Designing an antibody against a Flavobacteriales cupin protein

An aspartate in a surface loop, with a phenylalanine beside it, marks the spot where both chains of the starting antibody Fv meet their target, an (S)-ureidoglycine aminohydrolase cupin domain-containing protein from Flavobacteriales. The structures and binding effects here are a prediction model's presumably sensible guesses, not measurements.

Target sequence: MEVIKLSYPENDCYLKYIIQKQEKGIAVDCGSVVLKKGQKLDFKTLDSHEISYLISGKLKVFTKDGNEKIMNAGDLIYLNKDEIRKTETLEKSEILFFLFKED

Starting antibody: VH: QVELVQSGAEVKKPGESLKISCKGSGYTFTDFQIGWVRQAPGKGLEWMGEILTQRSYTEYSPSFQGQVTISADKSISTAYLQWSSLKASDTAMYYCARTNGLSTRFDYWGQGTLVTVSS VL: DIALTQPASVSGSPGQSITISCTGTSSDGGEWNTFSWYQQHPGKAPKLMIYEDDKRPSGVSNRFSGSKSGNTASLTISGLQAEDEADYYCSSSAAGTDIVVFGGGTKLTVL

Backbone model:
């Protein structure tokens, strides 16, 4: 059992891995993200399922078919490993993320 | 200071193997990806592939799939580009570059490794 | 068929503004992700000048600006100086792929 204090990326980093576990059959990563206002995240595939929690800030999230959703502080997003999204950062945002992958 | 330092220039013959390195410092190596970019003499930049150093997951350009191996040793913050059998057409400058994986952004580059393959 | 197309060369006089274009094409006309731009002087590694279409890294002169309209990115250099003479490359990926593409490069000559 590990109790770890959440920390954030420093300086020019925007992402920090905090918990990195690989057990037989599954890989789990947990970390934090800080996005500046106006920062964009591209449509990319992640070879993992994703759960992300918006701790603070405000994001606009786009699907490839053009649908838009606003995420506010306290919101969660779940993405299957084949789903992609583009993100625009409306306010400085702090995010806790979890990635899950079957080996 | 973020820095990528590559191994030195190589002079090789066709059919020989080669492994060149790229050591990252001044940042948390596993928080970023390392991409490899080829530049043949007098030619433009070509993306060869990149490795997600945290998970040793590698993506290759279709043009280089099966031609090279990209790997990393996160315990020494080092990425590698490797050939099992060099060809004369592999003569080029090879750069490593750091990227965040969320957008196309190669923010720091190694100094380059010149590989010369001649009979 | 995926490519980023740049003009082979552009030129300008000191003090002028010039623009270098970069157009993403694919057989299905799909969207491209954000663009980045790199400057490369002879014998040197490339240097990131613009990322996420229009953002400058710390230490890059505000004479360099970027924009995007549809699948065409533009790099504009204002107040052209002799040291701006270099090769310029754009880069992006087609949306939903992890495949990075560089443009063929543009040689900027300052006359």
């Amino acid at each position: 059992m590990e109790v770890i204090k959440l920390s954030y990326p420093e300086n020019d980093c925007y992402l920090k891995y905090i918990i990195q576990k690989q057990e037989k059959g599954i890989a789990v990563d947990c970390g934090s993200v800080v996005l500046k206002k106006g920062q964009k995240l591209d449509f990319k595939t992640l070879d993992s399922h994703e759960i992300s929690y918006l701790i603070s800030g405000k994001l606009k999230v786009f699907t490839k078919d053009g649908n838009e959703k606003i995420m506010n502080a306290g919101d969660l997003i779940y993405l299957n490993k084949d789903e992609i999204r583009k993100t625009e950062t409306l306010e400085k945002s702090e995010i806790l993320f979890f990635l899950f992958k079957e080996d | 200071q973020v820095e990528l330092v590559q191994s030195g220039a190589e002079v090789k013959k066709p059919g020989e193997s080669l492994k060149i390195s790229c050591k990252g410092s001044g940042y948390t190596f596993t928080d970023f990806q390392i991409g490899w970019v080829r530049q043949a003499p007098g030619k433009g930049l070509e993306w060869m592939g990149e490795i997600l150093t945290q998970r040793s997951y590698t993506e290759y350009s279709p043009s280089f799939q099966g031609q090279v191996t990209i790997s990393a040793d996160k315990s020494i913050s080092t990425a590698y580009l490797q050939w099992s059998s060099l060809k004369a057409s592999d003569t080029a400058m090879y750069y490593c570059a750091r990227t965040n994986g969320l957008s196309t952004r190669f923010d720091y580059w190694g100094q380059g490794t010149l590989v010369t393959v001649s009979s | 068929d995926i490519a980023l197309t740049q003009p082979a060369s552009v030129s300008g006089s000191p003090g002028q503004s010039i623009t270098i274009s970069c157009t993403g094409t694919s057989s299905d006309g799909g969207e491209w992700n954000t663009f980045s731009w790199y400057q490369q002087h002879p014998g040197k590694a490339p240097k990131l000048m613009i990322y996420e279409d229009d953002k400058r890294p710390s230490g890059v002169s505000n004479r360099f600006s970027g924009s995007k309209s549809g699948n065409t990115a533009s790099l504009t250099i204002s107040g052209l100086q002799a040291e701006d003479e270099a090769d310029y490359y754009c880069s992006s990926s087609a949306a939903g792929t992890d495949i990075v593409v560089f443009g063929g490069g543009t040689k900027l000559t300052v006359l």

Heavy-chain residues carry H:, light-chain residues L:, and target residues no prefix. Numbering runs sequentially along each chain. Each step edits the current lead, the best design so far, and is compared with it.

What does H:Gln33→Tyr do, at a position with no steady target contact? Computed binding stays about level, and the current lead stands. The tyrosine finds no lasting partner either, although H:Glu50 gains a salt bridge to Lys44.

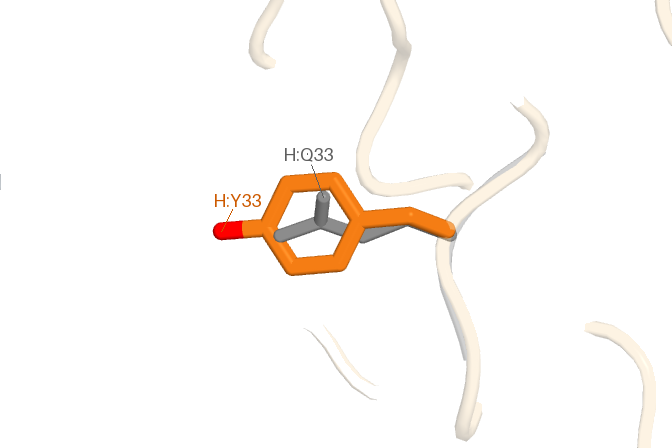
H:Gln33→Tyr, with the old side chain gray and the new one orange; target residues, blue in close-ups, are too distant to appear. Only one of the repeated predictions is pictured each time, with dashes for its possible hydrogen bonds; the description keeps to bonds found in a majority of the models.

L:Thr34 rests against Lys40 and Asp42 and hydrogen-bonds to Asp42 through both backbone and side chain. How does L:Thr34→Asn fare? It is a poorer predicted binder. Its placement on the target is uncertain, but threonine's shape may matter as well as its polarity.

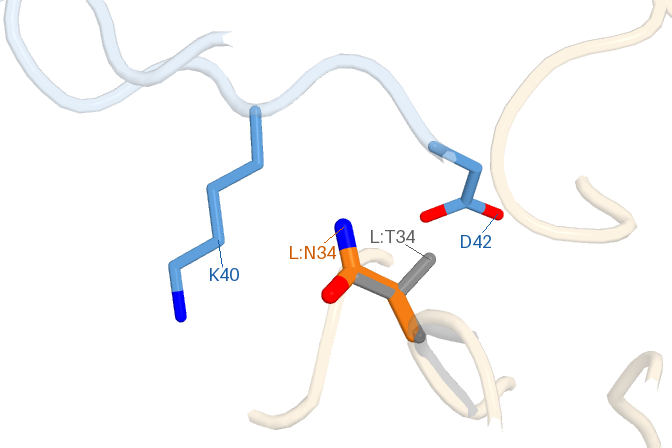
L:Thr34→Asn overlaid on the earlier pose, beside Lys40 and Asp42.

What about L:Asn33→Asp, where the asparagine touches Asp42 and Phe43 and hydrogen-bonds to the Phe43 backbone? Computed binding drops sharply. No reliable structure emerges, though aspartate lacks the amide's hydrogen-bond donor and would plausibly repel Asp42.

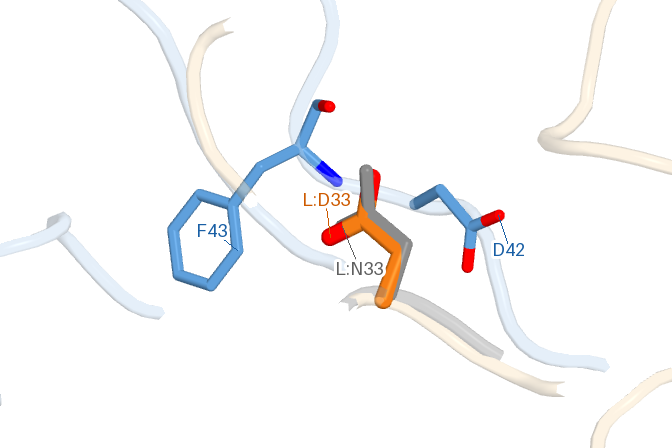
L:Asn33→Asp overlaid on the earlier pose, beside Asp42 and Phe43.

What follows from H:Phe32→Val/H:Asn100→Ile/L:Thr34→Gln/L:Ala95→His, whose old residues touch Cys13, Tyr14, Lys40 with Asp42, and Phe43 respectively? Computed binding goes down. The binding geometry is unresolved, and no edit can be singled out.

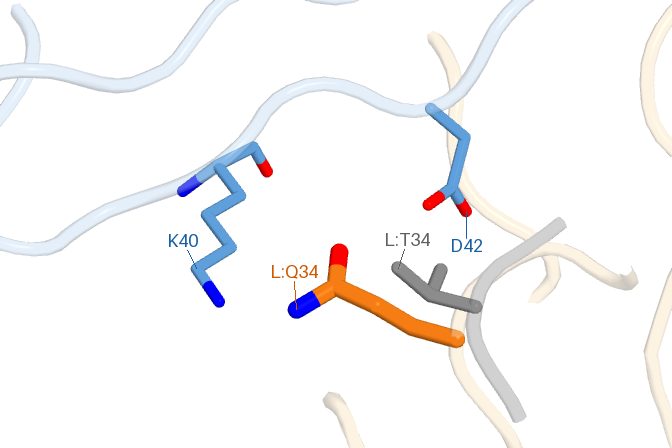
L:Thr34→Gln with Lys40 and Asp42.

H:Asp31 hydrogen-bonds to the Tyr17 backbone, H:Phe32 touches Cys13, L:Glu31 pairs with Lys86, and L:Thr97 grazes Phe43. What happens with H:Asp31→Leu/H:Phe32→Ile/L:Glu31→Gln/L:Thr97→Phe? The result is a much poorer predicted binder that cannot be placed reliably. Losing the acidic groups' polar contacts is one possible cause.

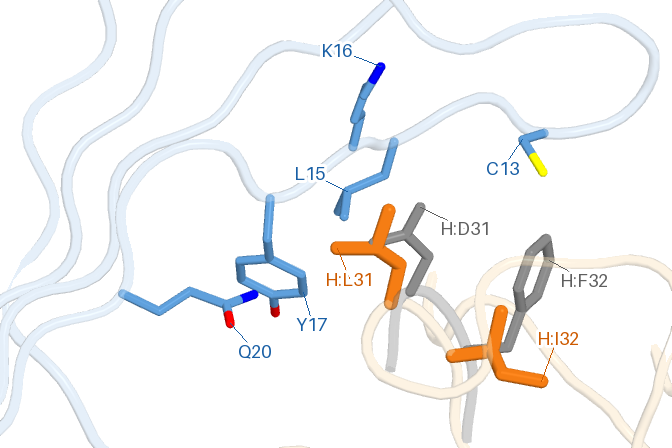
H:Asp31→Leu/H:Phe32→Ile overlaid on the earlier pose, near Cys13, Lys16 and Tyr17.

H:Arg55 forms a salt bridge with Asp29 and a hydrogen bond with Ser48. Where does H:Arg55→Ile take the design? Computed binding falls steeply, and the pose is uncertain. Isoleucine can supply neither interaction, which suggests this spot favors a long, positive side chain.

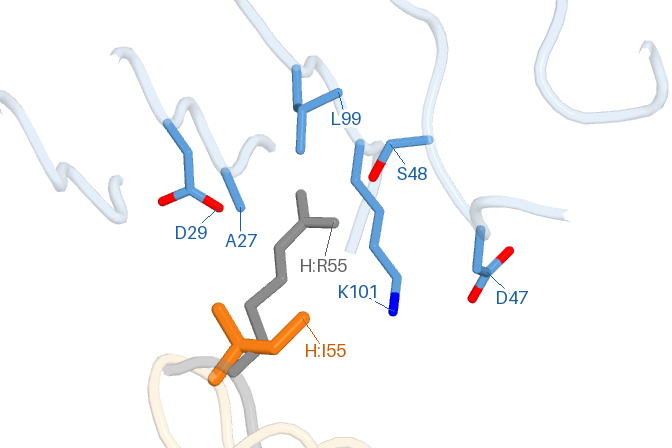
H:Arg55→Ile overlaid on the earlier pose, near Asp29, Asp47 and Ser48.

How does L:Asn33→Phe do, putting a ring where the amide meets Asp42 and Phe43? It gives a poorer predicted binder, with no trustworthy pose. Phenylalanine, like aspartate, has no side-chain donor, so the bond to the Phe43 backbone may be what both lack.

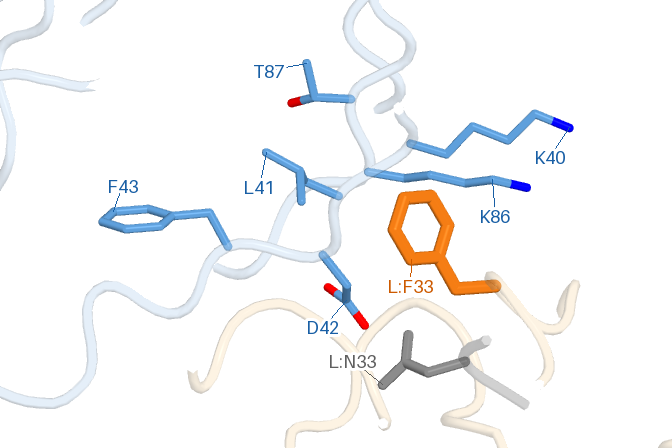
L:Asn33→Phe with Asp42, Phe43 and Lys86 among its neighbors.

L:Asp98 hydrogen-bonds to the backbone and side chain of Thr45. What comes of L:Asp98→Leu? Computed binding declines. The new contacts are unclear, but a hydrocarbon side chain cannot keep those bonds, a likely cost.

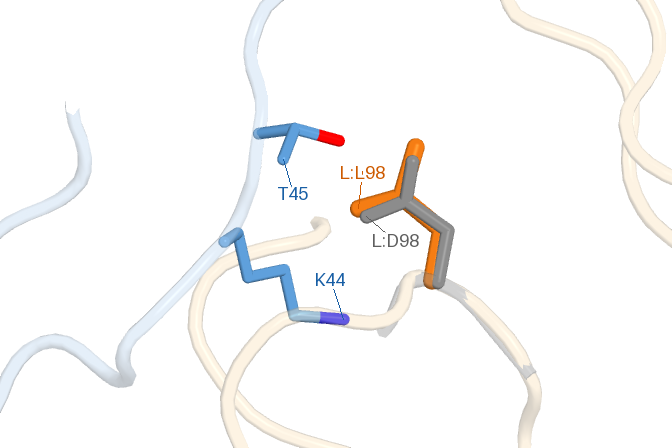
L:Asp98→Leu overlaid on the earlier pose, beside Lys44 and Thr45.

And L:Asp98→Gln, at the same Thr45 contact? Computed binding is essentially unchanged, so the starting design remains the current lead. Glutamine lies against Lys44 and Thr45 and keeps the bond to the Thr45 backbone, implying that hydrogen bonding matters more here than charge.

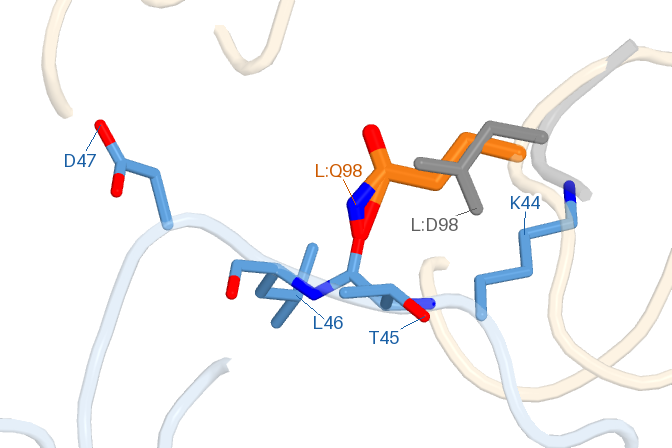
L:Asp98→Gln with Lys44, Thr45, Leu46 and Asp47.

H:Thr30 brushes Tyr17, H:Phe32 touches Cys13, H:Gln54 contacts Tyr17 and hydrogen-bonds to Gln20, and L:Asp98 holds Thr45. What is the effect of H:Thr30→Asn/H:Phe32→His/H:Gln54→His/L:Asp98→Asn? This is a better predicted binder and becomes the current lead. H:His54 stays against Tyr17 and Gln20 and adds a hydrogen bond to Asp29, while the other new residues keep their predecessors' contacts. Phe43 also gains contact with L:Glu31 and a backbone-to-backbone bond with L:Gly96. These additions may all help, but the step cannot apportion credit.

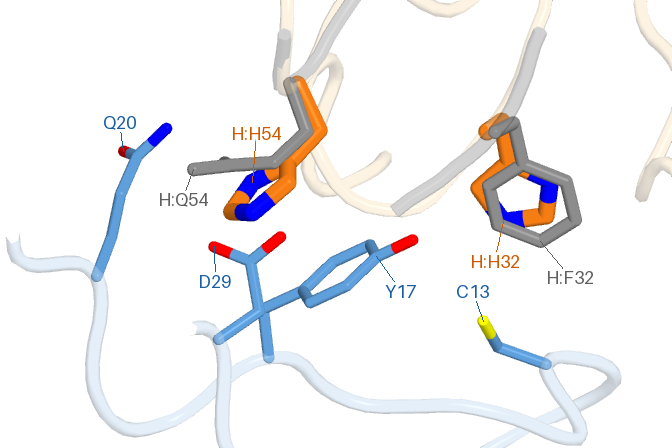
H:Gln54→His/H:Phe32→His with Cys13, Tyr17, Gln20 and Asp29.

With L:Asn98 now bonded to Thr45, what does L:Asn98→Thr bring? Computed binding goes down. Threonine makes no steady contact, and a new salt bridge from H:Arg55 to Asp47 apparently does not compensate. Aspartate, asparagine and glutamine probably reach Thr45 because their polar groups extend farther.

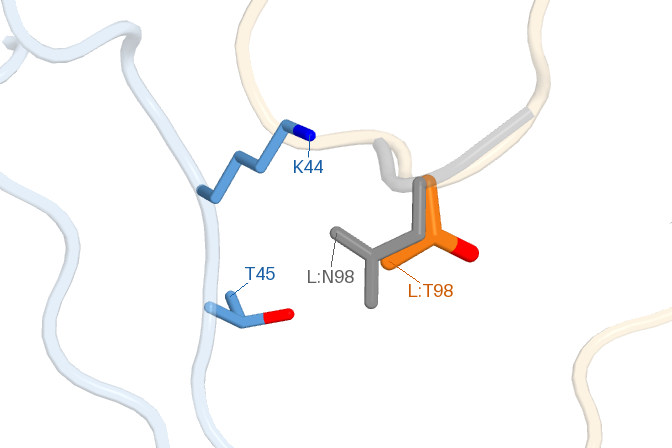
L:Asn98→Thr with Lys44 and Thr45.

H:Ser103 only skims Lys40, Asp42 and Lys44. How does the design respond to H:Ser103→Arg? Computed binding goes up, and the edit joins the current lead. Arginine lies against Tyr14, Gln39 and Leu41, while neighboring H:Leu102 trades its packing against Tyr14 for a backbone hydrogen bond to it and gains contact with Lys44. The new arginine forms no salt bridge, so its long side chain probably helps by covering surface that serine could not reach.

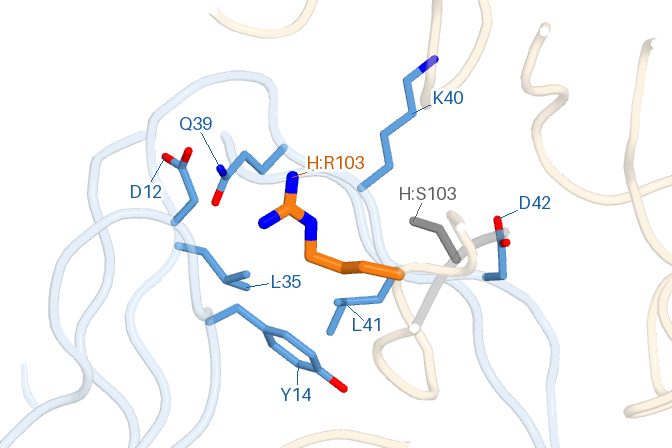
H:Ser103→Arg with Tyr14, Gln39, Leu41 and nearby residues.

H:His32 touches Cys13, H:His54 bonds to Tyr17, Gln20 and Asp29, and L:Thr97 grazes Phe43 and Lys44. H:Leu102 nestles among Leu41, Lys44 and Leu46, its backbone bonded to that of Asp42. What about H:His32→Phe/H:His54→Ala/H:Leu102→Asp/L:Thr97→Ala? The variant is a far poorer predicted binder. H:Asp102 loses leucine's contacts and puts a negative charge near Asp42, while H:Ala54 loses the bond to Asp29. Repulsion is a plausible contributor, though it is not tested alone.

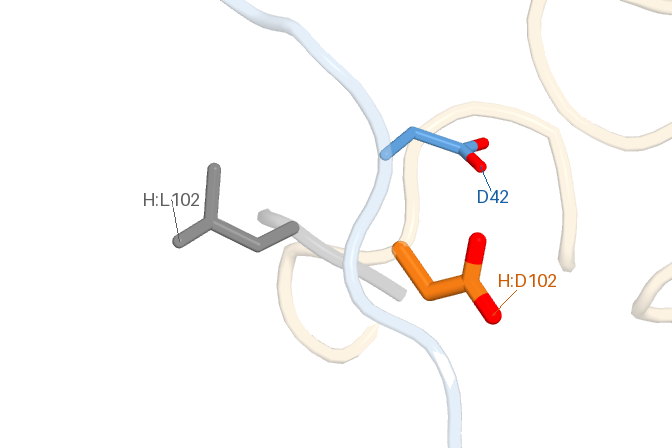
H:Leu102→Asp beside Asp42, with the old binder overlaid on the new pose.

In the current lead, L:Asn98 bonds only to the backbone of Thr45. What does L:Asn98→Thr do in this setting? Computed binding goes down a long way. Threonine hardly reaches Thr45, and H:Leu102 loses its backbone bonds to Tyr14 and Asp42, suggesting that this light-chain contact helps seat the heavy chain too.

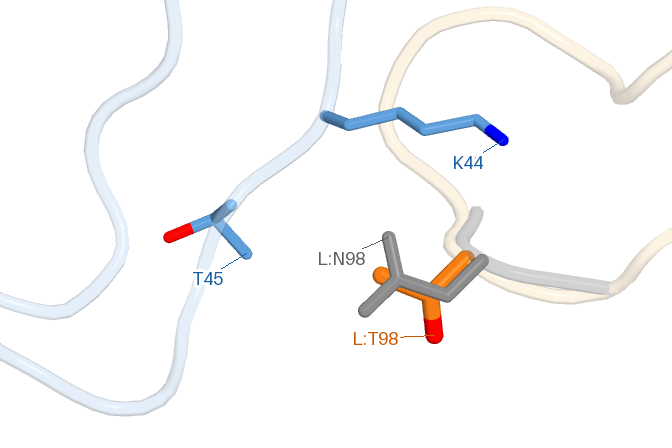
L:Asn98→Thr beside Lys44 and Thr45.

How does H:Asn100→Asp/H:Leu102→Ile/H:Arg103→Gly/L:Glu31→Asp fare, when the heavy-chain residues together cover Tyr14, Leu41 and their surroundings, and the glutamate meets Phe43 and Lys86? It is a much poorer predicted binder. H:Asp100 and H:Ile102 touch Tyr14, but the backbone bond to Asp42 is gone. Glycine bonds to Lys44 yet gives up arginine's packing, and L:Asp31 makes no steady contact. Shorter reach may explain part of the loss.

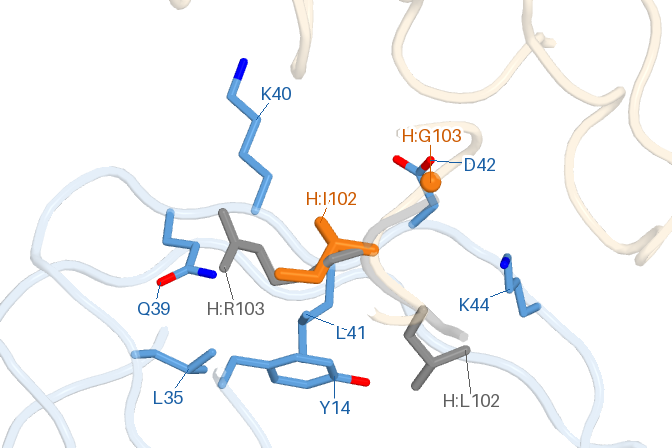
H:Leu102→Ile/H:Arg103→Gly near Tyr14, Gln39, Leu41, Asp42 and Lys44.

H:Asp31 contacts Lys16 and Tyr17, and H:Arg55 now bonds to the Lys21 and Val28 backbones as well as Asp29. H:Gly101 skims Tyr14 and Lys44, and L:Thr97 skims Phe43 and Lys44. What results from H:Asp31→Pro/H:Arg55→Gly/H:Gly101→Met/L:Thr97→Tyr? Computed binding plunges, leaving no dependable pose. That agrees with the earlier loss of H:Arg55, although proline or the added bulk could also distort the loops.

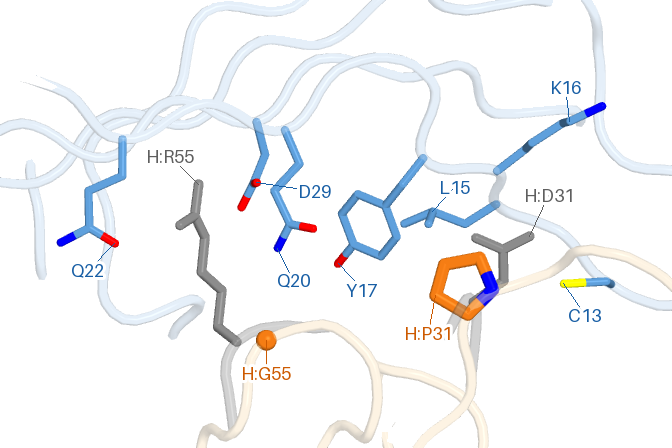
H:Arg55→Gly/H:Asp31→Pro overlaid on the earlier pose, near Lys16, Tyr17, Gln20 and Asp29.

What of H:Asp31→Phe/H:Leu102→Tyr/H:Thr104→Ala/L:Gly96→Val, whose old residues hydrogen-bond to Tyr17, Tyr14 with Asp42, Lys44 and Phe43 respectively? A far poorer predicted binder results. H:Phe31 touches Lys16 and Tyr17, and H:Tyr102 keeps leucine's packing and bonds to the target's Glu50. However, H:Ala104 only grazes Asp42, and L:Val96 meets Lys64 instead of Phe43. The lost hydrogen bonds may outweigh the new contacts.

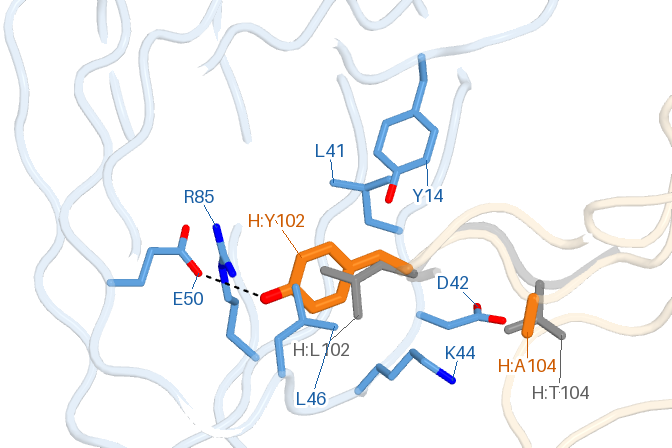
H:Leu102→Tyr/H:Thr104→Ala near Tyr14, Leu41, Asp42, Lys44 and Glu50.

H:Arg105 brushes Asp12, L:Glu31 pairs with Lys86, L:Thr34 holds Asp42, and L:Gly96 bonds to Phe43. What happens with H:Arg105→Leu/L:Glu31→Met/L:Thr34→Lys/L:Gly96→Ile? Computed binding drops greatly. The complex is too uncertain to show why, but a lost salt bridge and a lysine placed near Lys40 are both candidates.

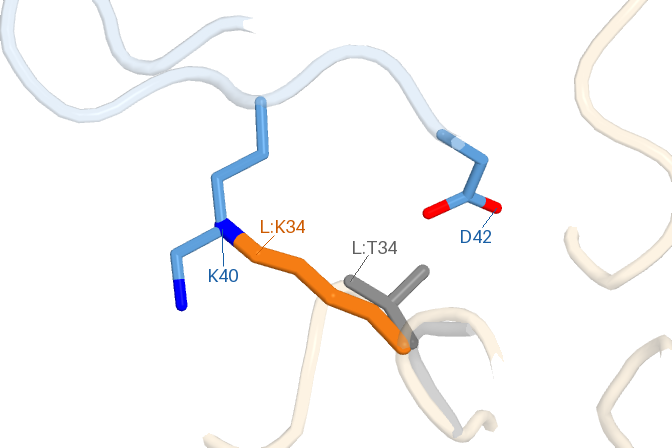
L:Thr34→Lys overlaid on the earlier pose, beside Lys40 and Asp42.

The best design overall carries H:Thr30→Asn/H:Phe32→His/H:Gln54→His/H:Ser103→Arg/L:Asp98→Asn. It is a far better predicted binder than the start, and its interface is modelled with moderate confidence.

Final antibody: VH: QVELVQSGAEVKKPGESLKISCKGSGYTFNDHQIGWVRQAPGKGLEWMGEILTHRSYTEYSPSFQGQVTISADKSISTAYLQWSSLKASDTAMYYCARTNGLRTRFDYWGQGTLVTVSS VL: DIALTQPASVSGSPGQSITISCTGTSSDGGEWNTFSWYQQHPGKAPKLMIYEDDKRPSGVSNRFSGSKSGNTASLTISGLQAEDEADYYCSSSAAGTNIVVFGGGTKLTVL

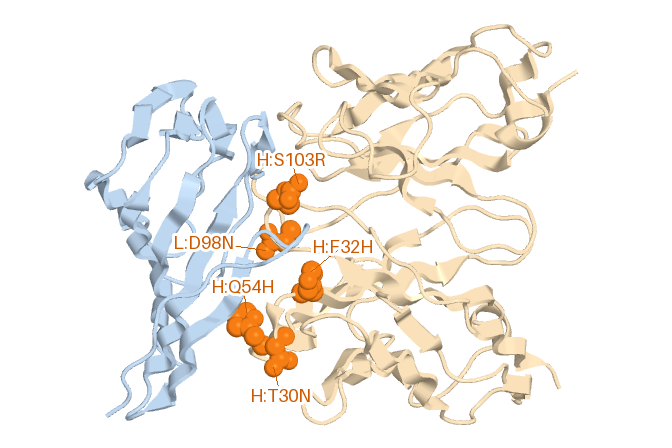
The final complex, with the target pale blue, the binder pale orange and the side chains changed from the start as orange spheres.

What, then, does this target want? Along the loop from Asp42 to Thr45, the predictions favor closely fitted polar residues: L:Asn33 at the Phe43 backbone, L:Thr34 at Asp42, and asparagine, aspartate or glutamine at L:98 to reach Thr45. They also favor arginine at H:55, pairing with Asp29, and at H:103, covering Tyr14, Gln39 and Leu41. With less certainty, since the evidence comes from combined edits, they favor histidine at H:54, leucine at H:102, glutamate at L:31 facing Lys86, and glycine at L:96.

The predictions argue against acidic side chains beside Asp42, against hydrophobic replacements for residues that make hydrogen bonds or salt bridges, and against polar side chains too short to reach their partners.